An arginine near the C terminus of the bacterial stress response translation initiation inhibitor YciH marked one edge of the site studied here. It lay beside a tyrosine, in a short loop following a helix, and an antibody Fv was modelled across both helix and loop. All structures and outcomes below are computed predictions rather than measurements, and real binding may differ.

Target sequence: MPDRLVYSTDSGEVTHCPVCHQPYRHCRCDSGSQPAASSAPSGGSVRVSRERAQRGGKTVTVIRGLPASQSELETLARSLKRLCGAGGTVKNGTIEIQGDHCDKILAHLQALGYRAKRAGG

Starting Fv: VH: EVQLVQSGAEVKKPGSSVKVSCKASGGTLKNSVVSWVRQAPGQGLEWMGGIYSFLGMLNYAQKFQGRVTITADESTSTAYMELSSLRSEDTAVYYCARLPASLGSDNHVSWGQGTLVTVSS VL: NFMLTQPHSVSESPGKTVTISCTRSSGSSGGNYVYWYQQRPGSAPTTVIYRNDKRASGVPDRFSGSIDSSSNSASLTISGLKTEDEADYYCQSNGDKTNTWVFGGGTKLTVL

Residues are numbered sequentially along each chain, not by an antibody scheme. Binder residues carry the prefix VH or VL, and unprefixed residues belong to the target.

In the starting model, VH covered the helical surface around S79, L83 and D103 to L112, with VH Y52 hydrogen bonded to H108. VL met Q110, L112 and the loop formed by G113, Y114 and the arginine, R115. Each mutant was built on the running best and compared with it.

## VL N32->Y

This CDR-L1 substitution was predicted to bind more tightly than the starting design and became the running best. The asparagine had only grazed G113 and R115, whereas the tyrosine lay against P67 and Y114, ring-shaped partners well suited to an aromatic side chain. The pose shifted, adding backbone-mediated hydrogen bonds from VH L55 to R82 and from VL G30 to R115, while VL N94 lost contact with G113. The benefit could have come from the ring itself or from this resettling.

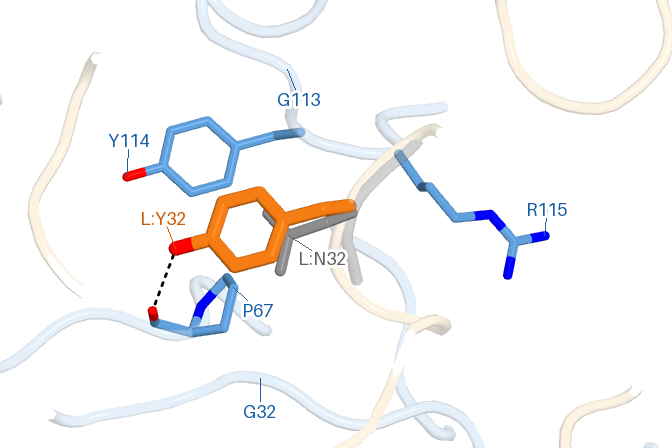
VL N32->Y near P67, G113, Y114 and R115, with the old binder overlaid on the new pose, the old side chain gray, the new one orange and target residues blue. Only one of the repeated predictions is pictured each time, with dashes for its possible hydrogen bonds; some don't hold up in repeat predictions, and the text doesn't count them.

## VH L103->Y/VL Y32->L

The modelled interaction got weaker, and the pair was dropped. In CDR-H3, VH L103 had rested on D103, L106 and A107, and the tyrosine exchanged L106 for the more polar K104. VL L32 still reached P67 and Y114. In the shifted pose, VL Y33 lost its hydrogen bond to Q110, although VH Y52 gained contact with A111 and VL T98 bonded to E72. Giving up a hydrophobic partner may have been costly, but neither substitution was tested alone.

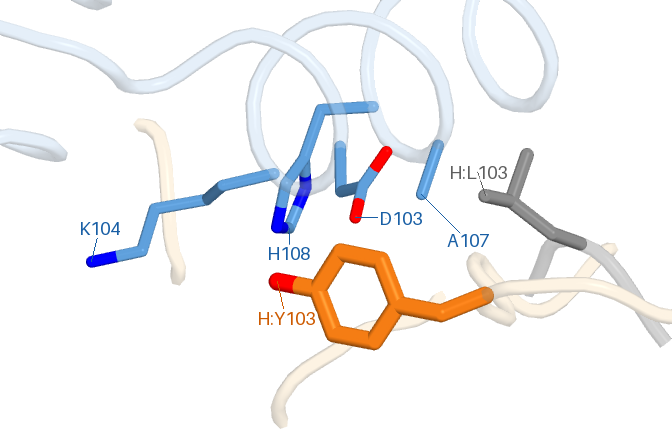
VH L103->Y beside D103, K104, A107 and H108, with the old binder overlaid on the new pose.

## VL G31->P

Proline at this CDR-L1 position was predicted to be tolerated without advantage, so glycine stayed. The backbone-to-backbone hydrogen bond with R115 survived, and the proline ring added contact with S45, V46 and P67. As the pose shifted, however, VL Y32 came away from P67, which suggested that packing had largely been redistributed between neighbors.

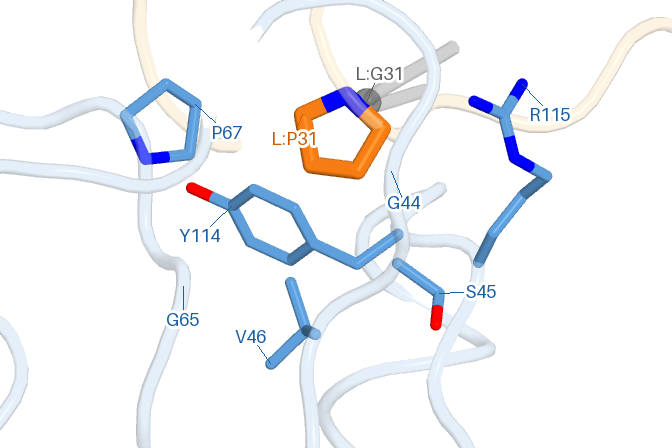
VL G31->P with S45, V46, P67, Y114 and R115.

## VL D96->H

This CDR-L3 mutant was level with the running best by the score and was not kept. The aspartate had been at the fringe of E72, and the histidine made similarly marginal approaches to C29, S33, P67 and E72. A shift in pose brought VH Q62 against C20 and VH K63 against H21, with no evident net benefit.

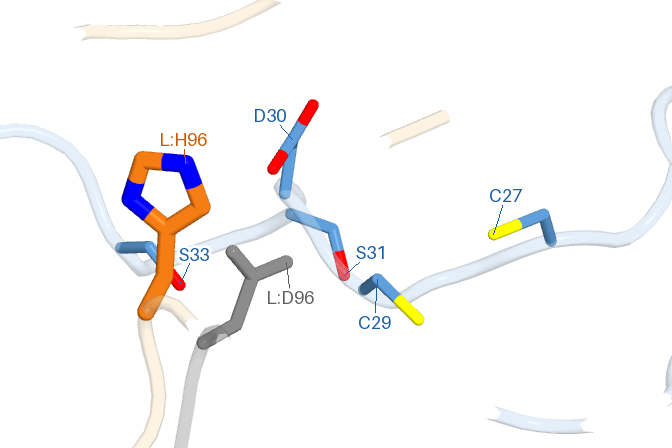
VL D96->H near C27, C29, D30, S31 and S33.

## VH Y52->H/VL Y33->T

Together these substitutions were predicted to be severely damaging, and both were discarded. In CDR-H2, VH H52 preserved the hydrogen bond to H108 and the contact with L112, but no longer lay closely against H108. The change in CDR-L1 was more extensive. VL Y33 had spanned Q110, G113, Y114 and R115, bonding to Q110 and the G113 backbone, whereas threonine scarcely reached R115. The Fv adopted a different pose. Loss of that broad aromatic surface was a plausible cause, although the VH substitution may have shared responsibility.

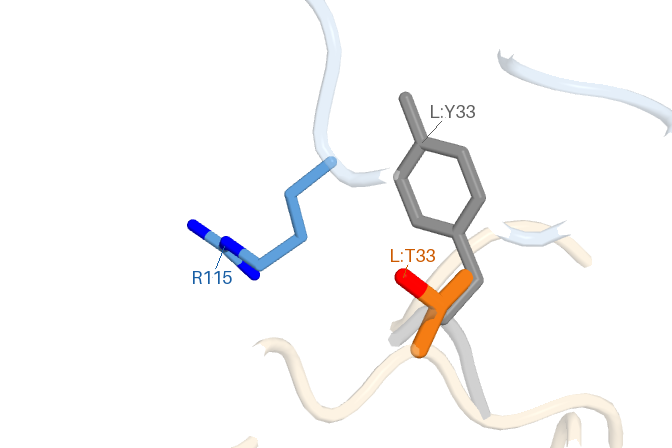
VL Y33->T and R115, with the old binder overlaid on the new pose.

## VL N94->Y

The mutant was predicted to bind much more weakly and was set aside. The CDR-L3 asparagine had hydrogen bonded to the backbone of L112, and tyrosine replaced that bond with packing against L112, G113 and Y114. The pose shifted, so that VL T98 and VL N99 both left L112 and VL T98 lost its bond to Y114. New contacts from VL S28 to G43 and from VL D96 to Y114 did not compensate. The ring was probably too bulky for a space that suited a small polar group.

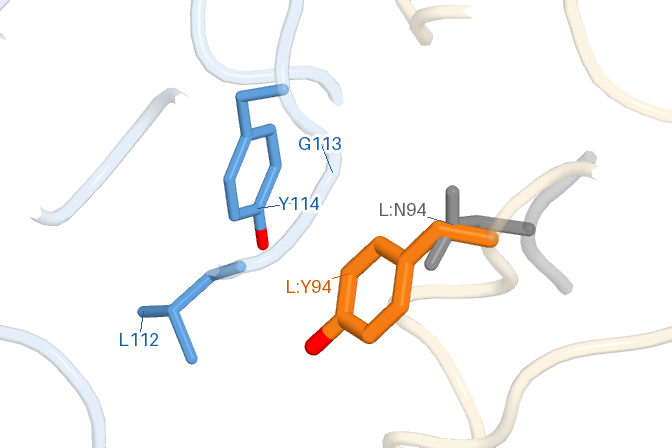
VL N94->Y beside L112, G113 and Y114.

## VL T98->L

Leucine at this CDR-L3 position was computed to be favorable and joined VL Y32 in the running best. Threonine had touched L112 and hydrogen bonded to Y114. Leucine instead settled against E72, T75 and Y114, and the accompanying shift brought VH Y52 onto A111. A larger nonpolar side chain bridging the E72 helix and Y114 was apparently worth more than the threonine's polar bond.

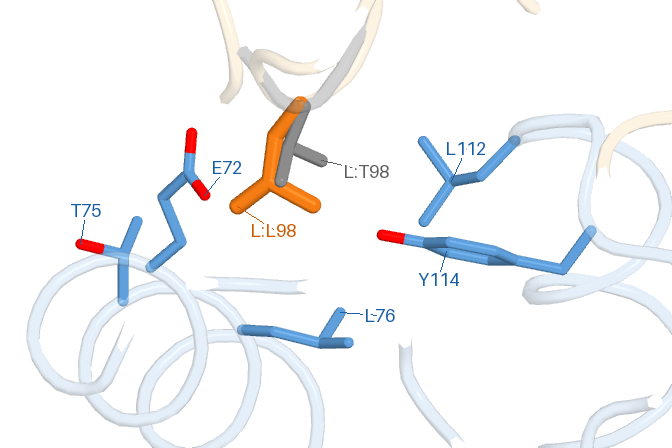
VL T98->L among E72, T75, L76, L112 and Y114.

## VL R51->V

The modelled interaction became far weaker, so the CDR-L2 arginine was retained. It had hydrogen bonded to Q110, while valine found no stable partner on the target. The pose also shifted, and VL Y32 lost its backbone-mediated bond to R115. A long hydrogen bond donor seemed to be needed here, perhaps both to reach Q110 and to hold the nearby CDR-L1 in register.

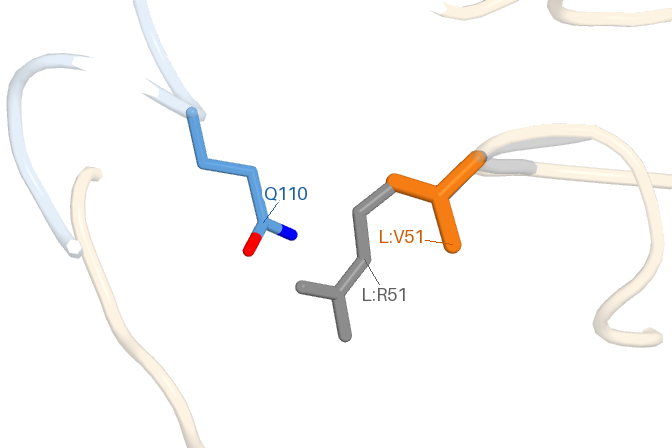
VL R51->V and Q110, with the old binder overlaid on the new pose.

## VH F54->V/VL N52->D

This double mutant was superior by the score, and both substitutions were carried forward. In CDR-H2, valine kept the phenylalanine's contact with L83 but gave up H108. In CDR-L2, the asparagine had only brushed R115, whereas aspartate lay against it and formed a salt bridge. Framework residue VL I67 also gained contact with R115, and VL Y32 lost contact with G113. Charge pairing was an attractive explanation, but its contribution could not be separated from that of the smaller VH side chain.

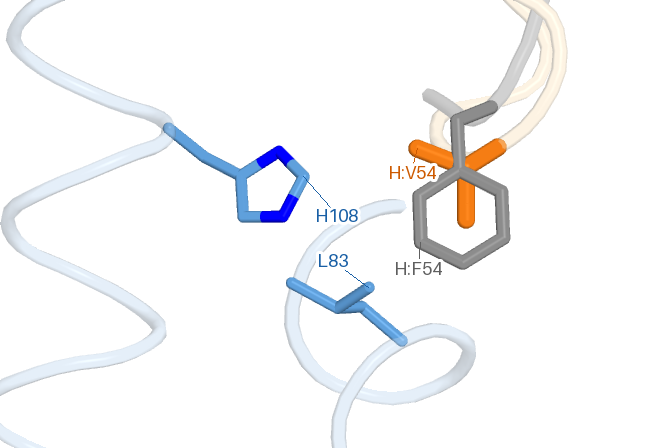
VH F54->V with L83 and H108.

## VH S102->W

Predicted binding was essentially unchanged, and the running best stood. The CDR-H3 serine had made glancing contact with A107 and Q110. Despite its size, tryptophan merely skimmed A107, suggesting that the extra bulk was directed away from the target.

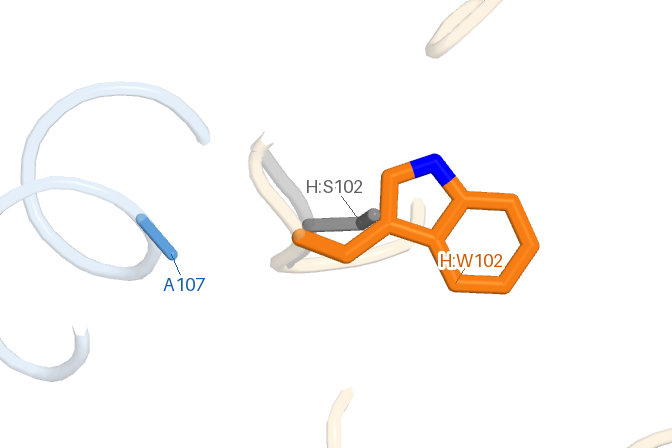
VH S102->W near A107.

## VH N31->F

This CDR-H1 substitution was computed to be neutral and was not adopted. Asparagine and phenylalanine alike remained at the margin of H108. An aromatic ring generally helps when it can be buried, and this position seemed too peripheral for that.

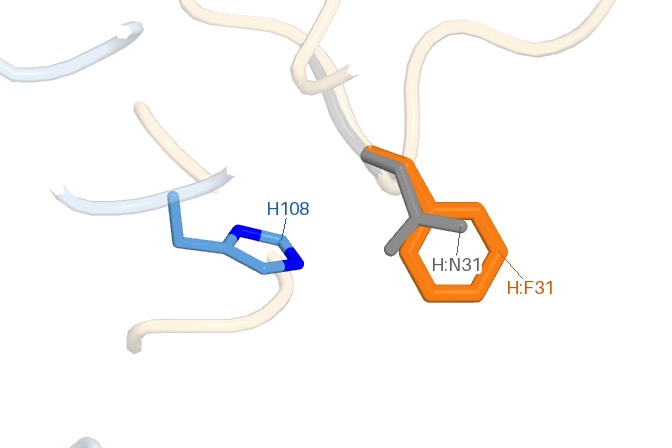
VH N31->F near H108, with the old binder overlaid on the new pose.

## VL Y32->G/VL Y33->F

The pair was predicted to be tolerated but offered no gain, and both tyrosines stayed. VL G32 gave up the packing with P67 and Y114 while retaining its backbone bond to R115. VL F33 lost the hydrogen bond to Q110, yet still covered Q110, G113, Y114 and R115 and bonded to the G113 backbone. The shifted pose also cost the contact of VH M57 with L112 and the bonds from VL G31 to R115 and from VL N94 to L112.

The contacts did not explain why these losses mattered so little. In this combination, at least, the ring of VL Y32 and the hydroxyl of VL Y33 were dispensable.

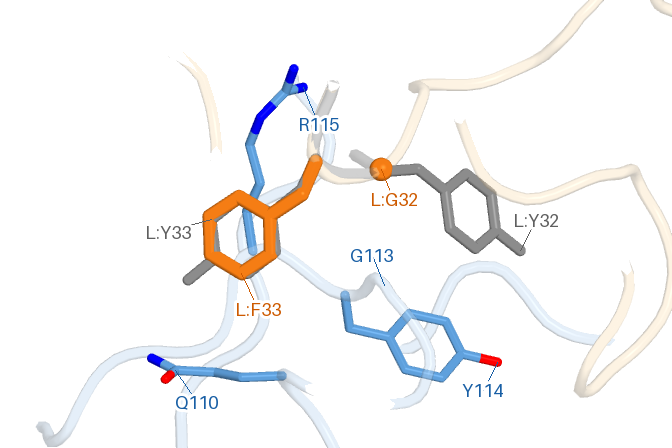
VL Y32->G/VL Y33->F with Q110, G113, Y114 and R115, the old binder overlaid on the new pose.

## VH S102->R

The modelled interaction got neither stronger nor weaker, and serine remained. Arginine lost the serine's faint contact with Q110 and, like tryptophan, only grazed A107. Similar results for small, aromatic and charged residues implied that this side chain contributed little.

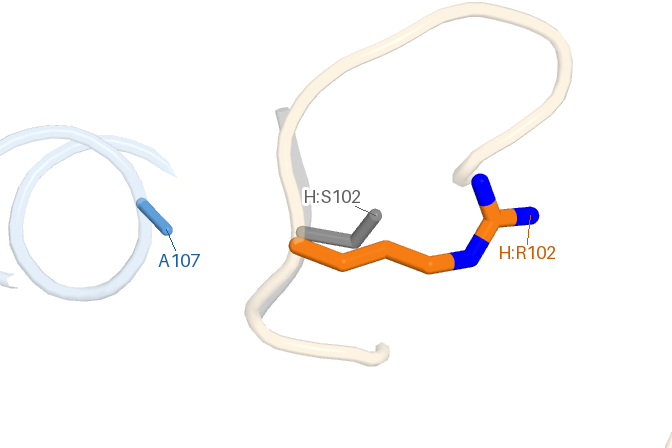
VH S102->R near A107, with the old binder overlaid on the new pose.

## VL Y32->D/VL Y33->R

This combination was computed to be unfavorable and was rejected. VL D32 kept the backbone bond to R115 but lost P67 and Y114. VL R33 still lay along G113, Y114 and R115 and bonded to the G113 backbone, but it left Q110 and placed a positive charge near R115. In the shifted pose, VL N94 gained packing and a hydrogen bond with G113.

Because VL G32 had shed the same contacts in a tolerated mutant, repulsion and lost Q110 packing at VL R33 were the likelier causes. A penalty from the aspartate could not be excluded.

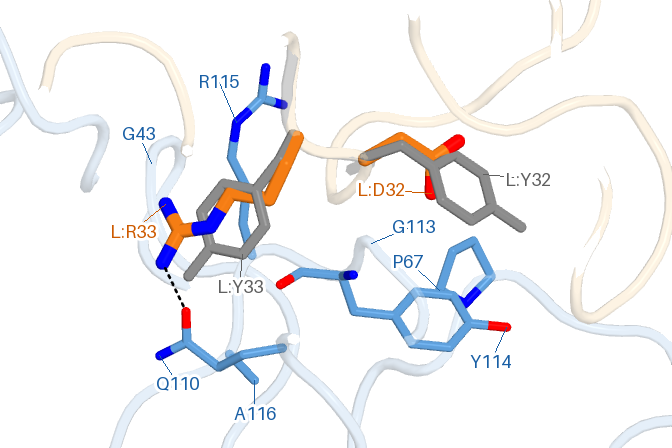
VL Y32->D/VL Y33->R with P67, Q110, G113, Y114 and R115, the old binder overlaid on the new pose.

## VH L99->I

By the score, this CDR-H3 mutant was equivalent to the running best, which kept its leucine. Both isomers rested against A111, whose small methyl group appeared indifferent to where its hydrophobic partner branched.

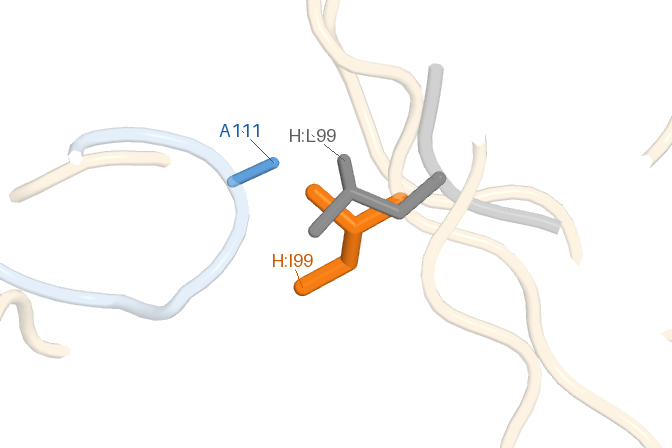
VH L99->I beside A111.

## VH A101->R

Arginine here was predicted to bind about as tightly as alanine and was not carried forward. Both contacted A107 and H108. Within CDR-H3, a shift in pose let VH S102 pack against and bond to Q110 but drew VH L103 away from D103 and L106, and in CDR-H1 VH V33 left A111. These gains and losses may have cancelled.

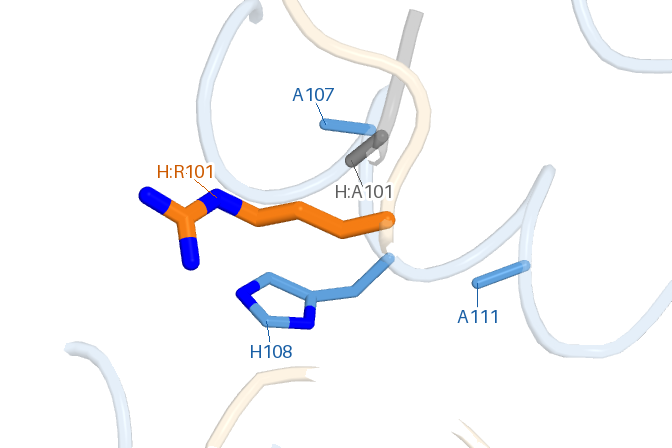
VH A101->R with A107, H108 and A111.

## Final design and preferences of the site

The best design overall was VH F54->V/VL N32->Y/VL N52->D/VL T98->L. It was predicted to bind much more tightly than the starting Fv, and its interface was modelled with confidence.

Final Fv: VH: EVQLVQSGAEVKKPGSSVKVSCKASGGTLKNSVVSWVRQAPGQGLEWMGGIYSVLGMLNYAQKFQGRVTITADESTSTAYMELSSLRSEDTAVYYCARLPASLGSDNHVSWGQGTLVTVSS VL: NFMLTQPHSVSESPGKTVTISCTRSSGSSGGYYVYWYQQRPGSAPTTVIYRDDKRASGVPDRFSGSIDSSSNSASLTISGLKTEDEADYYCQSNGDKLNTWVFGGGTKLTVL

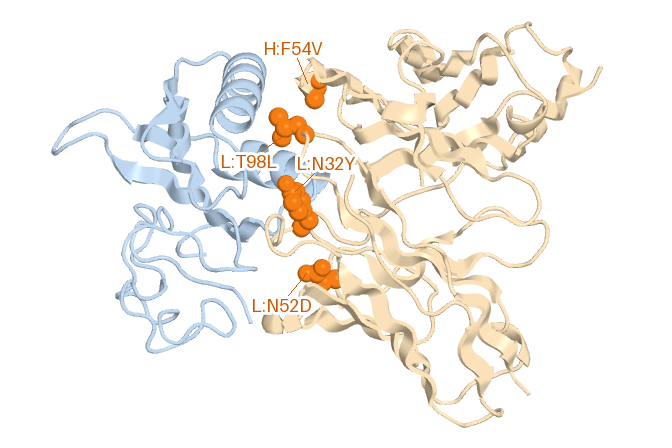
The whole final complex, with the target pale blue, the binder pale orange and side chains that differ from the start shown as orange spheres.

Around Q110 and the loop ending at R115, the predictions favored an aromatic ring at VL 33, a long hydrogen bond donor at VL 51 and a compact polar residue at VL 94 facing the L112 backbone. Leucine was preferred to threonine at VL 98, between E72, T75 and Y114. Tyrosine was preferred to asparagine at VL 32, although glycine was tolerated alongside VL F33. An aspartate at VL 52 opposite R115 was favored in combination with valine at VH 54 against L83.

Over the helices, the favored models kept VH Y52 bonded to H108 and a hydrophobic surface of VH V33, VH L55, VH M57, VH L99 and VH L103 covering L83, L106, A107, A111 and L112. Larger side chains at VH 31, VH 101 and VH 102 brought no predicted gain. The predictions argued against a short nonpolar residue at VL 51, a bulky ring at VL 94, and the tested combinations that put tyrosine at VH 103 or replaced the ring at VL 33 with a small or positively charged side chain.